Mutating a minibinder against a phosphohistidine phosphatase

The target is a phosphohistidine phosphatase from Ruoffia, possibly a single domain of the protein.

Target sequence: MELIFIRHAKAEERREGLVDIDRHLTDKGKEKYAKLLPELEEKLGPLKERNFVSWSSPANRAQETAALAADKLKLEEPRIHEFIYTGEIEKFLEALKTVQDDATLLVFGHEPTLSEWVYEFTGESRRMRKGSMVSMKVTQRDPLKATFNWQIRT

Starting binder sequence: METDYEVALRRLRFLQRNAEEFKAIADPASDYTIMMVKMLKRRLAEARRDVPEAKRRDASGESSSARR

The predicted pose of the binder on its target:
């Protein structure tokens, strides 16, 4: 299984009356992130050889980041998981049991959660700026262990 | 091979740095920041308790490194 974490692109700033999960990507955030998607496609190689699974946080900024990737890579809509927003690693691990060994799983989420989970699975400390991506190869399911594969930085 | 103590200590140091980096860039008034700070504090407290426990396991010969 390949596990790819993607931090949401730049979102609008917090303002009075705006609920955090409702914040949208900025136009500049979308544009900057879209420039990374060709590199992601190159890293993936032939897309038809992959069994894609896509998961997203319920936050608008994560779902919109996932939609841009889905348009580029011709993916279905992501499944929404609250634990990607809340950082509940135990719930993430339980949900992973339903994902096949040959899957390429994209997870659209947030800091500090994504960096923490990369560390827990690989032992690697990898800073993730907005729109950046980390790929891991799962080597063991229980306990979950993975090796760092590549990172796309902004 | 790292001892259980060394693994636990390295993890604690990572979690401390990760929490510090998040707090440095986060909006302190955001509901998301408040929620994540509570989660990070809990993870740090767990990691801090794991360090002396891991050291005791190393000393008793029950650690993963001691099995070799």

All structures and effects on binding described here come from computation rather than measurement.

Trial 1 makes F14A and D27P in the starting binder, which serves as the parent, and is predicted to weaken binding greatly. In the parent, Phe14 on helix 1 lies against the target's Glu116, Tyr119 and Ser125, while Asp27 in the loop only grazes the target's Arg14. The model cannot place the variant reliably, so its contacts are unknown. Alanine removes a broad ring and proline restricts the backbone, and either could be responsible. Neither mutation is kept.

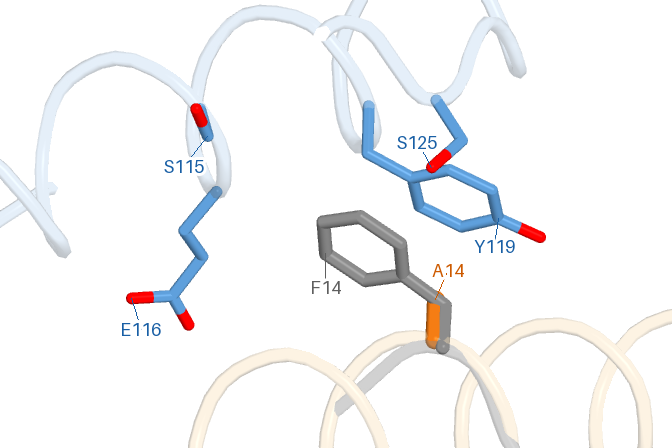
F14A overlaid on the parent's pose near the target's Glu116, Tyr119 and Ser125, with the old side chain gray, the new one orange and target residues blue. Only one of the repeated predictions is pictured each time, with dashes for its possible hydrogen bonds; only those that persist from model to model count as bonds in the text.

Trial 2 combines R11H and D31Y. By the model, this variant is far less likely to bind, and it is discarded. The binder's Arg11 rests against the target's Tyr119 and Glu120 and forms a salt bridge with the latter. Histidine is shorter and mostly uncharged, so it would probably lose that bridge. Asp31, on binder helix 2, has little contact beyond a brush with the target's Arg14, but tyrosine there also changes charge and bulk. No dependable pose emerges to separate the effects.

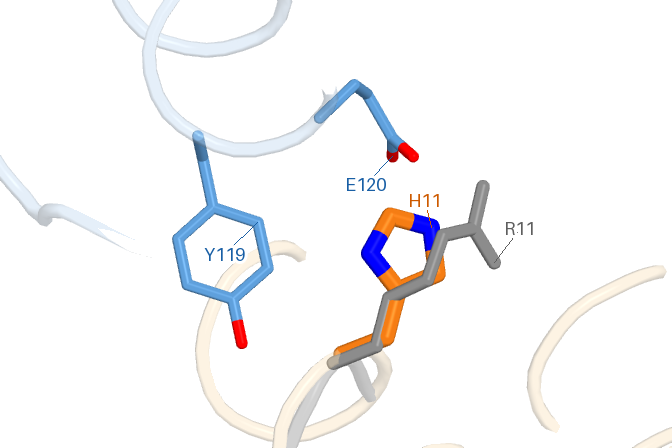
R11H overlaid on the parent's pose beside the target's Tyr119 and Glu120.

In trial 3, R10V with M36F is predicted to weaken binding sharply, and the parent stays. Arg10 on binder helix 1 hydrogen bonds to the target's Tyr119, which a valine side chain cannot do. Met36 on helix 2 sits against the target's Pro112, where a rigid phenyl ring may fit less easily than flexible methionine. Both explanations are inferences, since the variant's placement is uncertain.

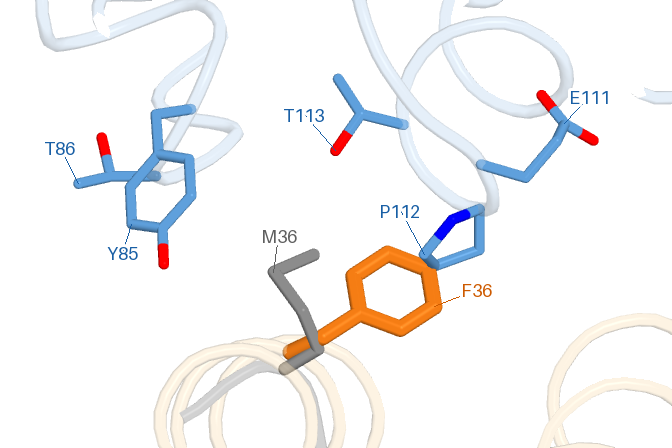
M36F overlaid on the parent's pose near the target's Tyr85, Thr86 and Pro112.

Trial 4 pairs L15Q with S30N and leaves the binder much less likely to bind, by the model. The parent's Leu15 leans on the target's Glu116 from helix 1, and its loop residue Ser30 lies at the fringe of the target's Arg14 and Asp20. Glutamine would make a nonpolar contact more polar, but these modest contacts do not readily explain the loss of a well-defined pose. Both mutations are dropped.

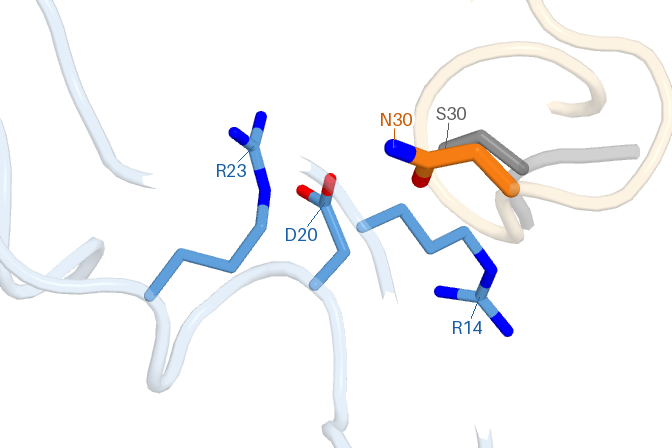
S30N overlaid on the parent's pose near the target's Arg14, Asp20 and Arg23.

Trial 5 introduces N18K and Y32K, with a large predicted weakening of binding. Asn18 on binder helix 1 makes only slight contact with the target's Pro112, Ser115 and Glu116. Tyr32 on helix 2 does more, nestling against the target's Asp20, Tyr85 and His110 and hydrogen bonding to the backbone of Glu111. Lysine offers no flat ring to this patch, which may be why the variant finds no clear position. The parent is retained.

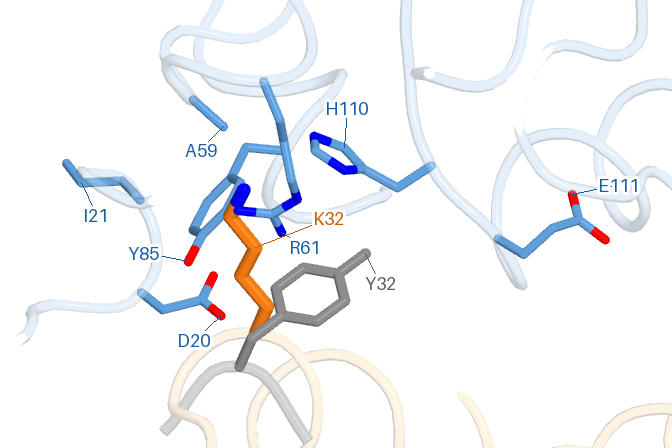
Y32K overlaid on the parent's pose among the target's Asp20, Tyr85, His110 and Glu111.

The mutations of trial 6 are F22L and I25V. The model makes this pair far less likely to bind, and it is set aside. Late in binder helix 1, Phe22 covers the target's Pro112, and Ile25 just reaches the target's Arg7. Aromatic rings stack well against proline, so leucine may be a poor substitute despite being hydrophobic. With no reliable pose, a cost from the smaller valine cannot be excluded.

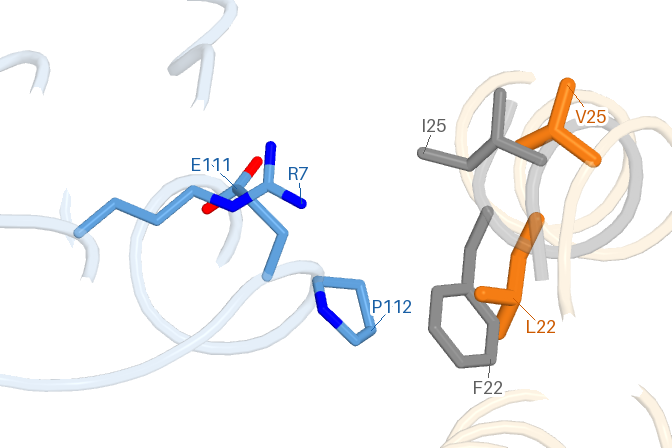
F22L and I25V overlaid on the parent's pose near the target's Arg7, Glu111 and Pro112.

Trial 7, F22M with Y32L, is predicted to weaken binding severely and is not carried forward. It removes both the binder's ring against the target's Pro112 and its ring against Tyr85 and His110, along with the tyrosine's hydrogen bond. Both replacements are nonpolar, yet the model cannot settle on a complex. This suggests that hydrophobicity alone is insufficient at one or both positions.

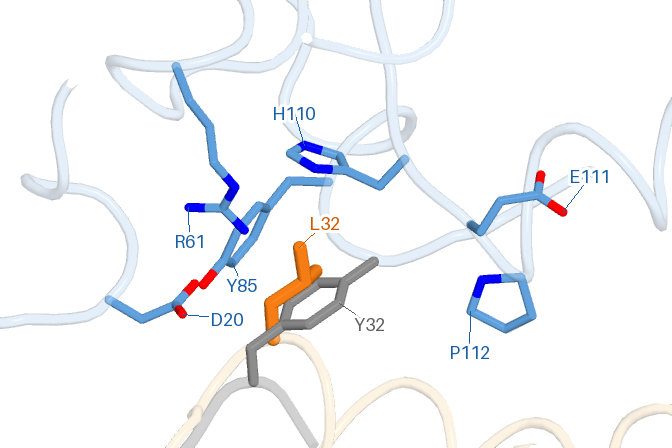
Y32L overlaid on the parent's pose beside the target's Asp20, Tyr85 and His110.

With R11I and L40K, trial 8 gives a design that the model finds much less likely to bind. Isoleucine cannot reproduce the salt bridge from the binder's Arg11 to the target's Glu120. Leu40 on binder helix 2 touches the target's Pro112, so lysine would bring a charge to a nonpolar contact. The variant's position is unresolved, and the parent stands.

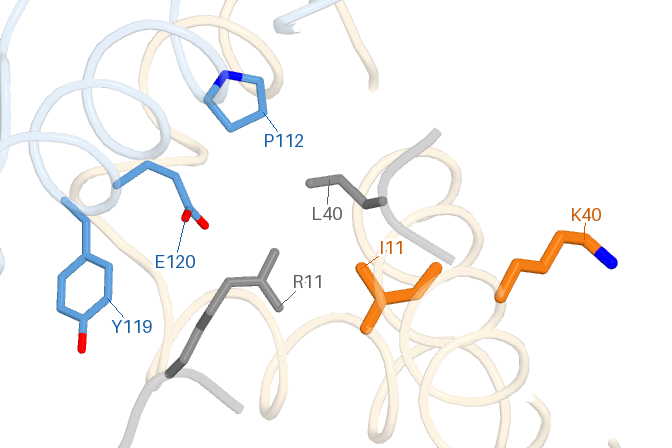
R11I and L40K overlaid on the parent's pose near the target's Pro112, Tyr119 and Glu120.

Trial 9 tests R11A and M35I. Predicted binding weakens greatly, so neither is adopted. Alanine strips away the binder arginine's charge and the long stem that lies along the target's Tyr119. Met35 on binder helix 2 meets the target's Tyr85 and Thr86, and isoleucine, which branches near the backbone, may not match its reach. No trustworthy pose is available to check either idea.

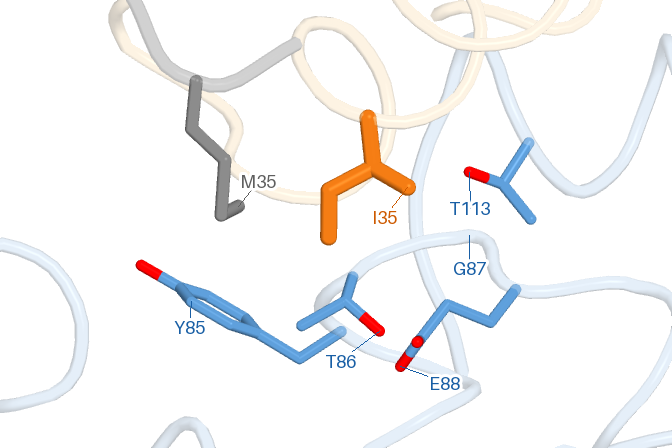
M35I overlaid on the parent's pose beside the target's Tyr85 and Thr86.

Trial 10 places R11F and L15F on helix 1, and the result is far less likely to bind, by the model. A ring at binder position 11 might lie against the target's Tyr119, but it cannot pair with the charge of Glu120. A ring at position 15 might crowd the target's Glu116, where leucine fits. The variant has no definite placement and is dropped.

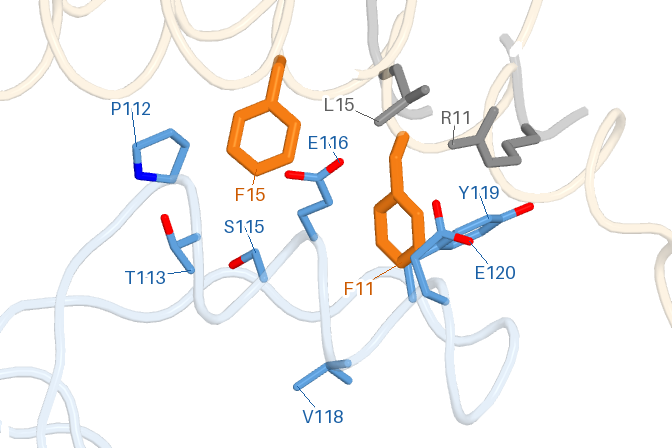
R11F and L15F overlaid on the parent's pose near the target's Glu116, Tyr119 and Glu120.

In trial 11, the mutations F14Y and L40F are predicted to weaken binding markedly. Tyrosine preserves the binder's ring against the target's Glu116, Tyr119 and Ser125 but adds a hydroxyl that needs room and a partner. Phenylalanine enlarges the side chain facing the target's Pro112. Either addition could disturb a close fit, although the uncertain pose leaves this open. The parent is unchanged.

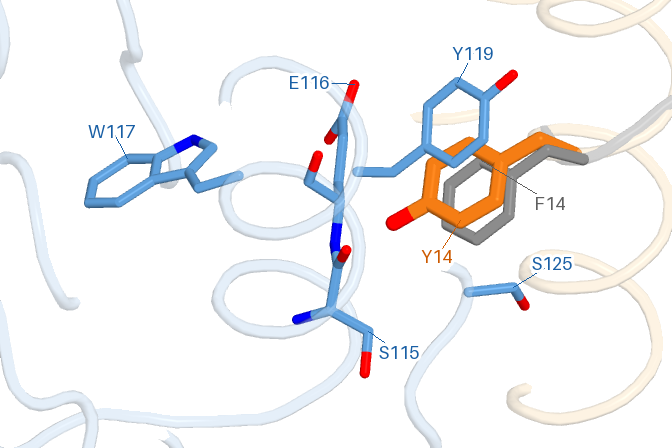
F14Y overlaid on the parent's pose near the target's Glu116, Tyr119 and Ser125.

Trial 12 alters the binder's loop with D27R and S30W. By the model, binding becomes much less likely, and the pair is discarded. Both original residues only skim the target near its Arg14, so lost contacts explain little. The new arginine could repel that target residue, or tryptophan could be too bulky for the loop, but the model offers no firm pose.

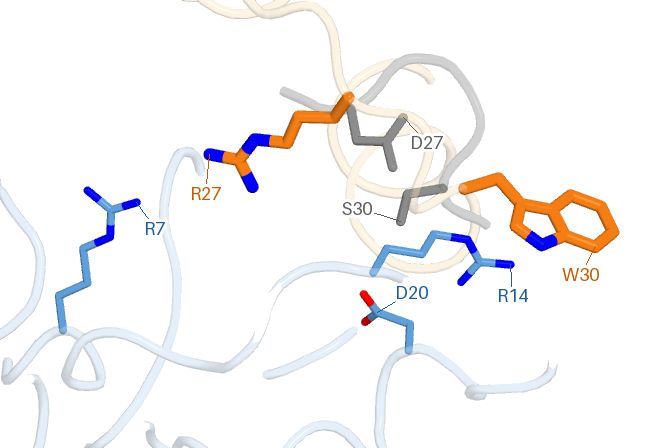
S30W and D27R overlaid on the parent's pose near the target's Arg7, Arg14 and Asp20.

For trial 13, R11M and L40V bring a steep fall in predicted binding strength. Methionine retains much of the length of the binder's Arg11 but has no charge for the target's Glu120. Valine shortens the binder's reach toward the target's Pro112. The variant cannot be positioned with any certainty, and neither mutation is retained.

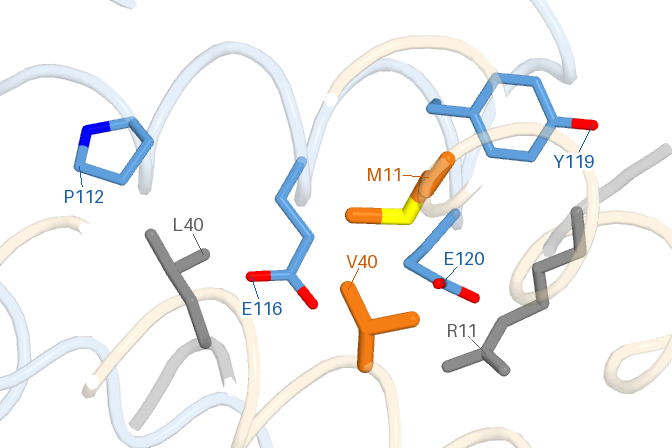
R11M and L40V overlaid on the parent's pose near the target's Pro112, Tyr119 and Glu120.

Trial 14 joins N18R to Y32K and is predicted to weaken binding greatly, leaving the parent in place. As in trial 5, the binder loses its ring against the target's Tyr85 and His110, and no clear pose results. The shared Y32K is a natural suspect. However, both trials also put a long, positive side chain at binder position 18, so the cause is not isolated.

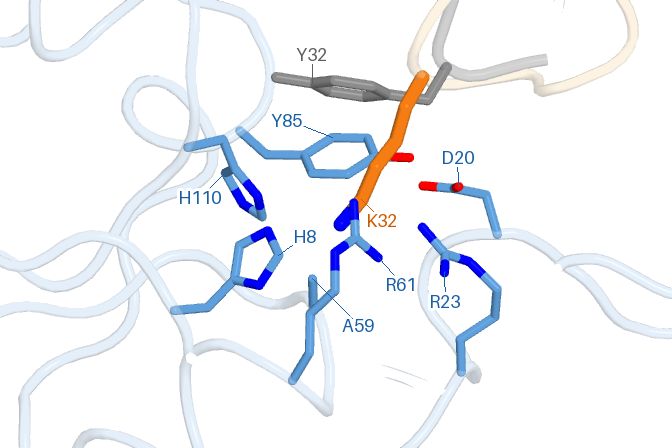
Y32K overlaid on the parent's pose among the target's Asp20, Arg61, Tyr85 and His110.

Trial 15 makes R11E and M39L, a combination the model rates far less likely to bind. Glutamate at binder position 11 would face the target's Glu120 with a like charge, probably turning attraction into repulsion. Met39 on binder helix 2 only brushes the target's Thr86, Thr113 and Glu116, and leucine offers these polar residues no hydrogen bond. The pose is again indeterminate, and the pair is dropped.

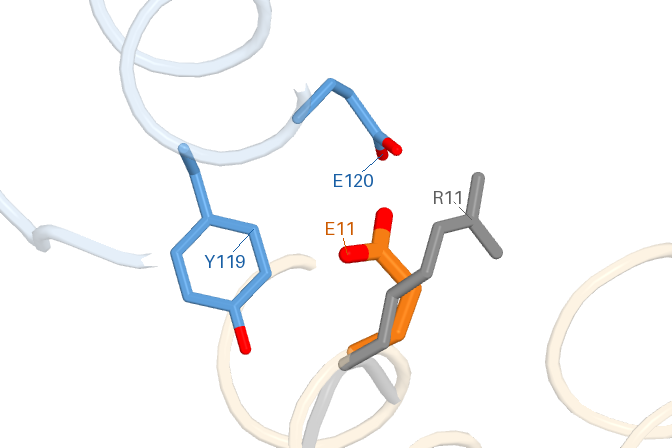
R11E overlaid on the parent's pose beside the target's Tyr119 and Glu120.

F14Y and F22S make up trial 16, and predicted binding is much weaker. Serine removes the binder's ring over the target's Pro112, while tyrosine again adds a hydroxyl near the target's Tyr119 and Ser125. The model finds no convincing placement, and the parent remains. F14Y has now appeared in two unfavorable pairs, but its partner could account for the result each time.

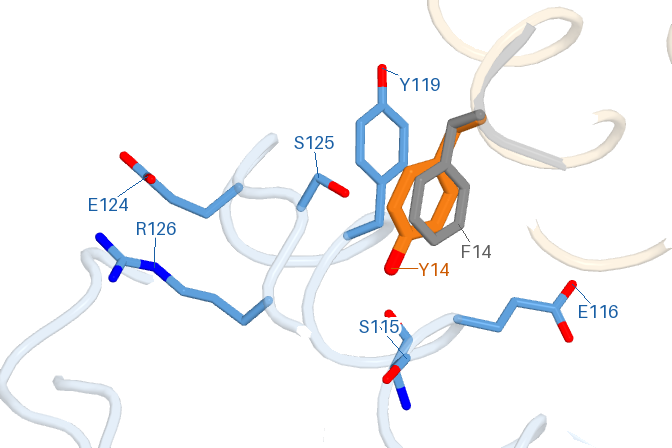
F14Y overlaid on the parent's pose near the target's Glu116, Tyr119 and Ser125.

Trial 17 changes helix 2 with M39R and L40I and is predicted to strengthen binding greatly. Where the binder's Met39 made only glancing contact, Arg39 lies against the target's Thr86 and Gly87 and hydrogen bonds to the backbone of Thr86. Ile40 keeps leucine's contact with the target's Pro112, and the binder's Ala29 now rests against the target's Arg14. Arginine's length and hydrogen bond donors plausibly suit this polar patch better than methionine or leucine, though the two mutations are not tested separately. Both are kept in the new parent.

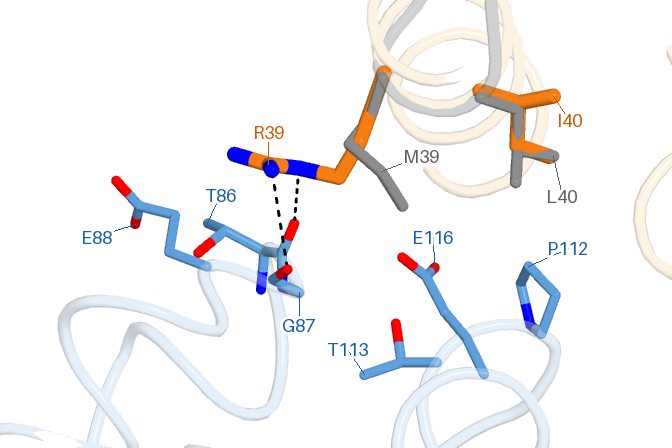
M39R and L40I beside the target's Thr86, Gly87, Pro112 and Glu116.

Trial 18 adds F22W and Y32F to that parent, and the design is more likely to bind, by the model. The binder's Trp22 keeps phenylalanine's contacts with the target's Glu111 and Pro112 and adds a hydrogen bond to the Glu111 backbone. Phe32 stays against the target's Tyr85 and His110 but gives up tyrosine's hydrogen bond to that same backbone. The binder's Asn18 also switches its hydrogen bond from the target's Pro112 backbone to Ser115. Unlike the earlier substitutions at positions 22 and 32, these preserve both rings, and tryptophan may compensate for the lost hydroxyl. The pair is kept, with the credit undivided.

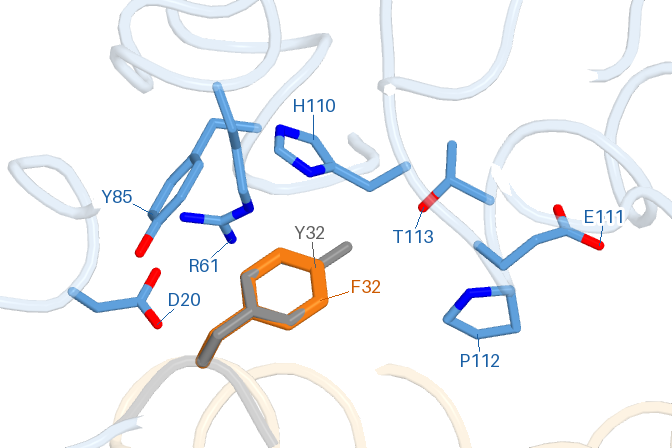
Y32F among the target's Tyr85, His110 and Glu111.

The best design overall carries F22W, Y32F, M39R and L40I. It is predicted to bind far more strongly than the start, with a confidently modelled interface.

Final binder sequence: METDYEVALRRLRFLQRNAEEWKAIADPASDFTIMMVKRIKRRLAEARRDVPEAKRRDASGESSSARR

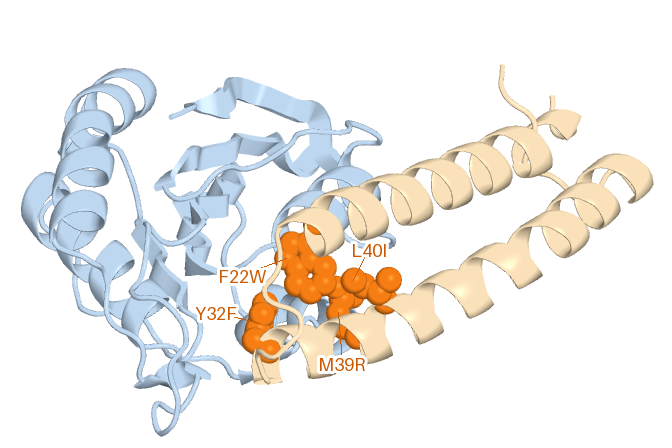
The whole final complex, with the target pale blue, the binder pale orange and side chains that differ from the start as orange spheres.

For this target, the predictions favor a binder that covers Pro112 with nonpolar side chains and meets the nearby glutamates with arginines. The binder's Trp22, Met36 and Ile40 supply the cover. Its Arg11 pairs with the target's Glu120, and its Arg43 with Glu116 and Glu120. In the final model, the binder's Arg39 also forms a salt bridge with the target's Glu116 and hydrogen bonds to Thr113. Aromatic rings are favored at binder position 14, against the target's Tyr119, and at position 32, against Tyr85 and His110, with Met35 alongside on Tyr85 and Thr86. The binder's Arg10 and Asn18 add hydrogen bonds, while its Glu21 and Asp27 pair with the target's Arg127 and Arg14.

The predictions argue against removing the positive charge at binder position 11, losing the rings at 14, 22 or 32, or placing a charged, larger or smaller side chain at 40. Because every trial changes two residues, these preferences rest on paired results and modelled contacts, and no single mutation's effect is established.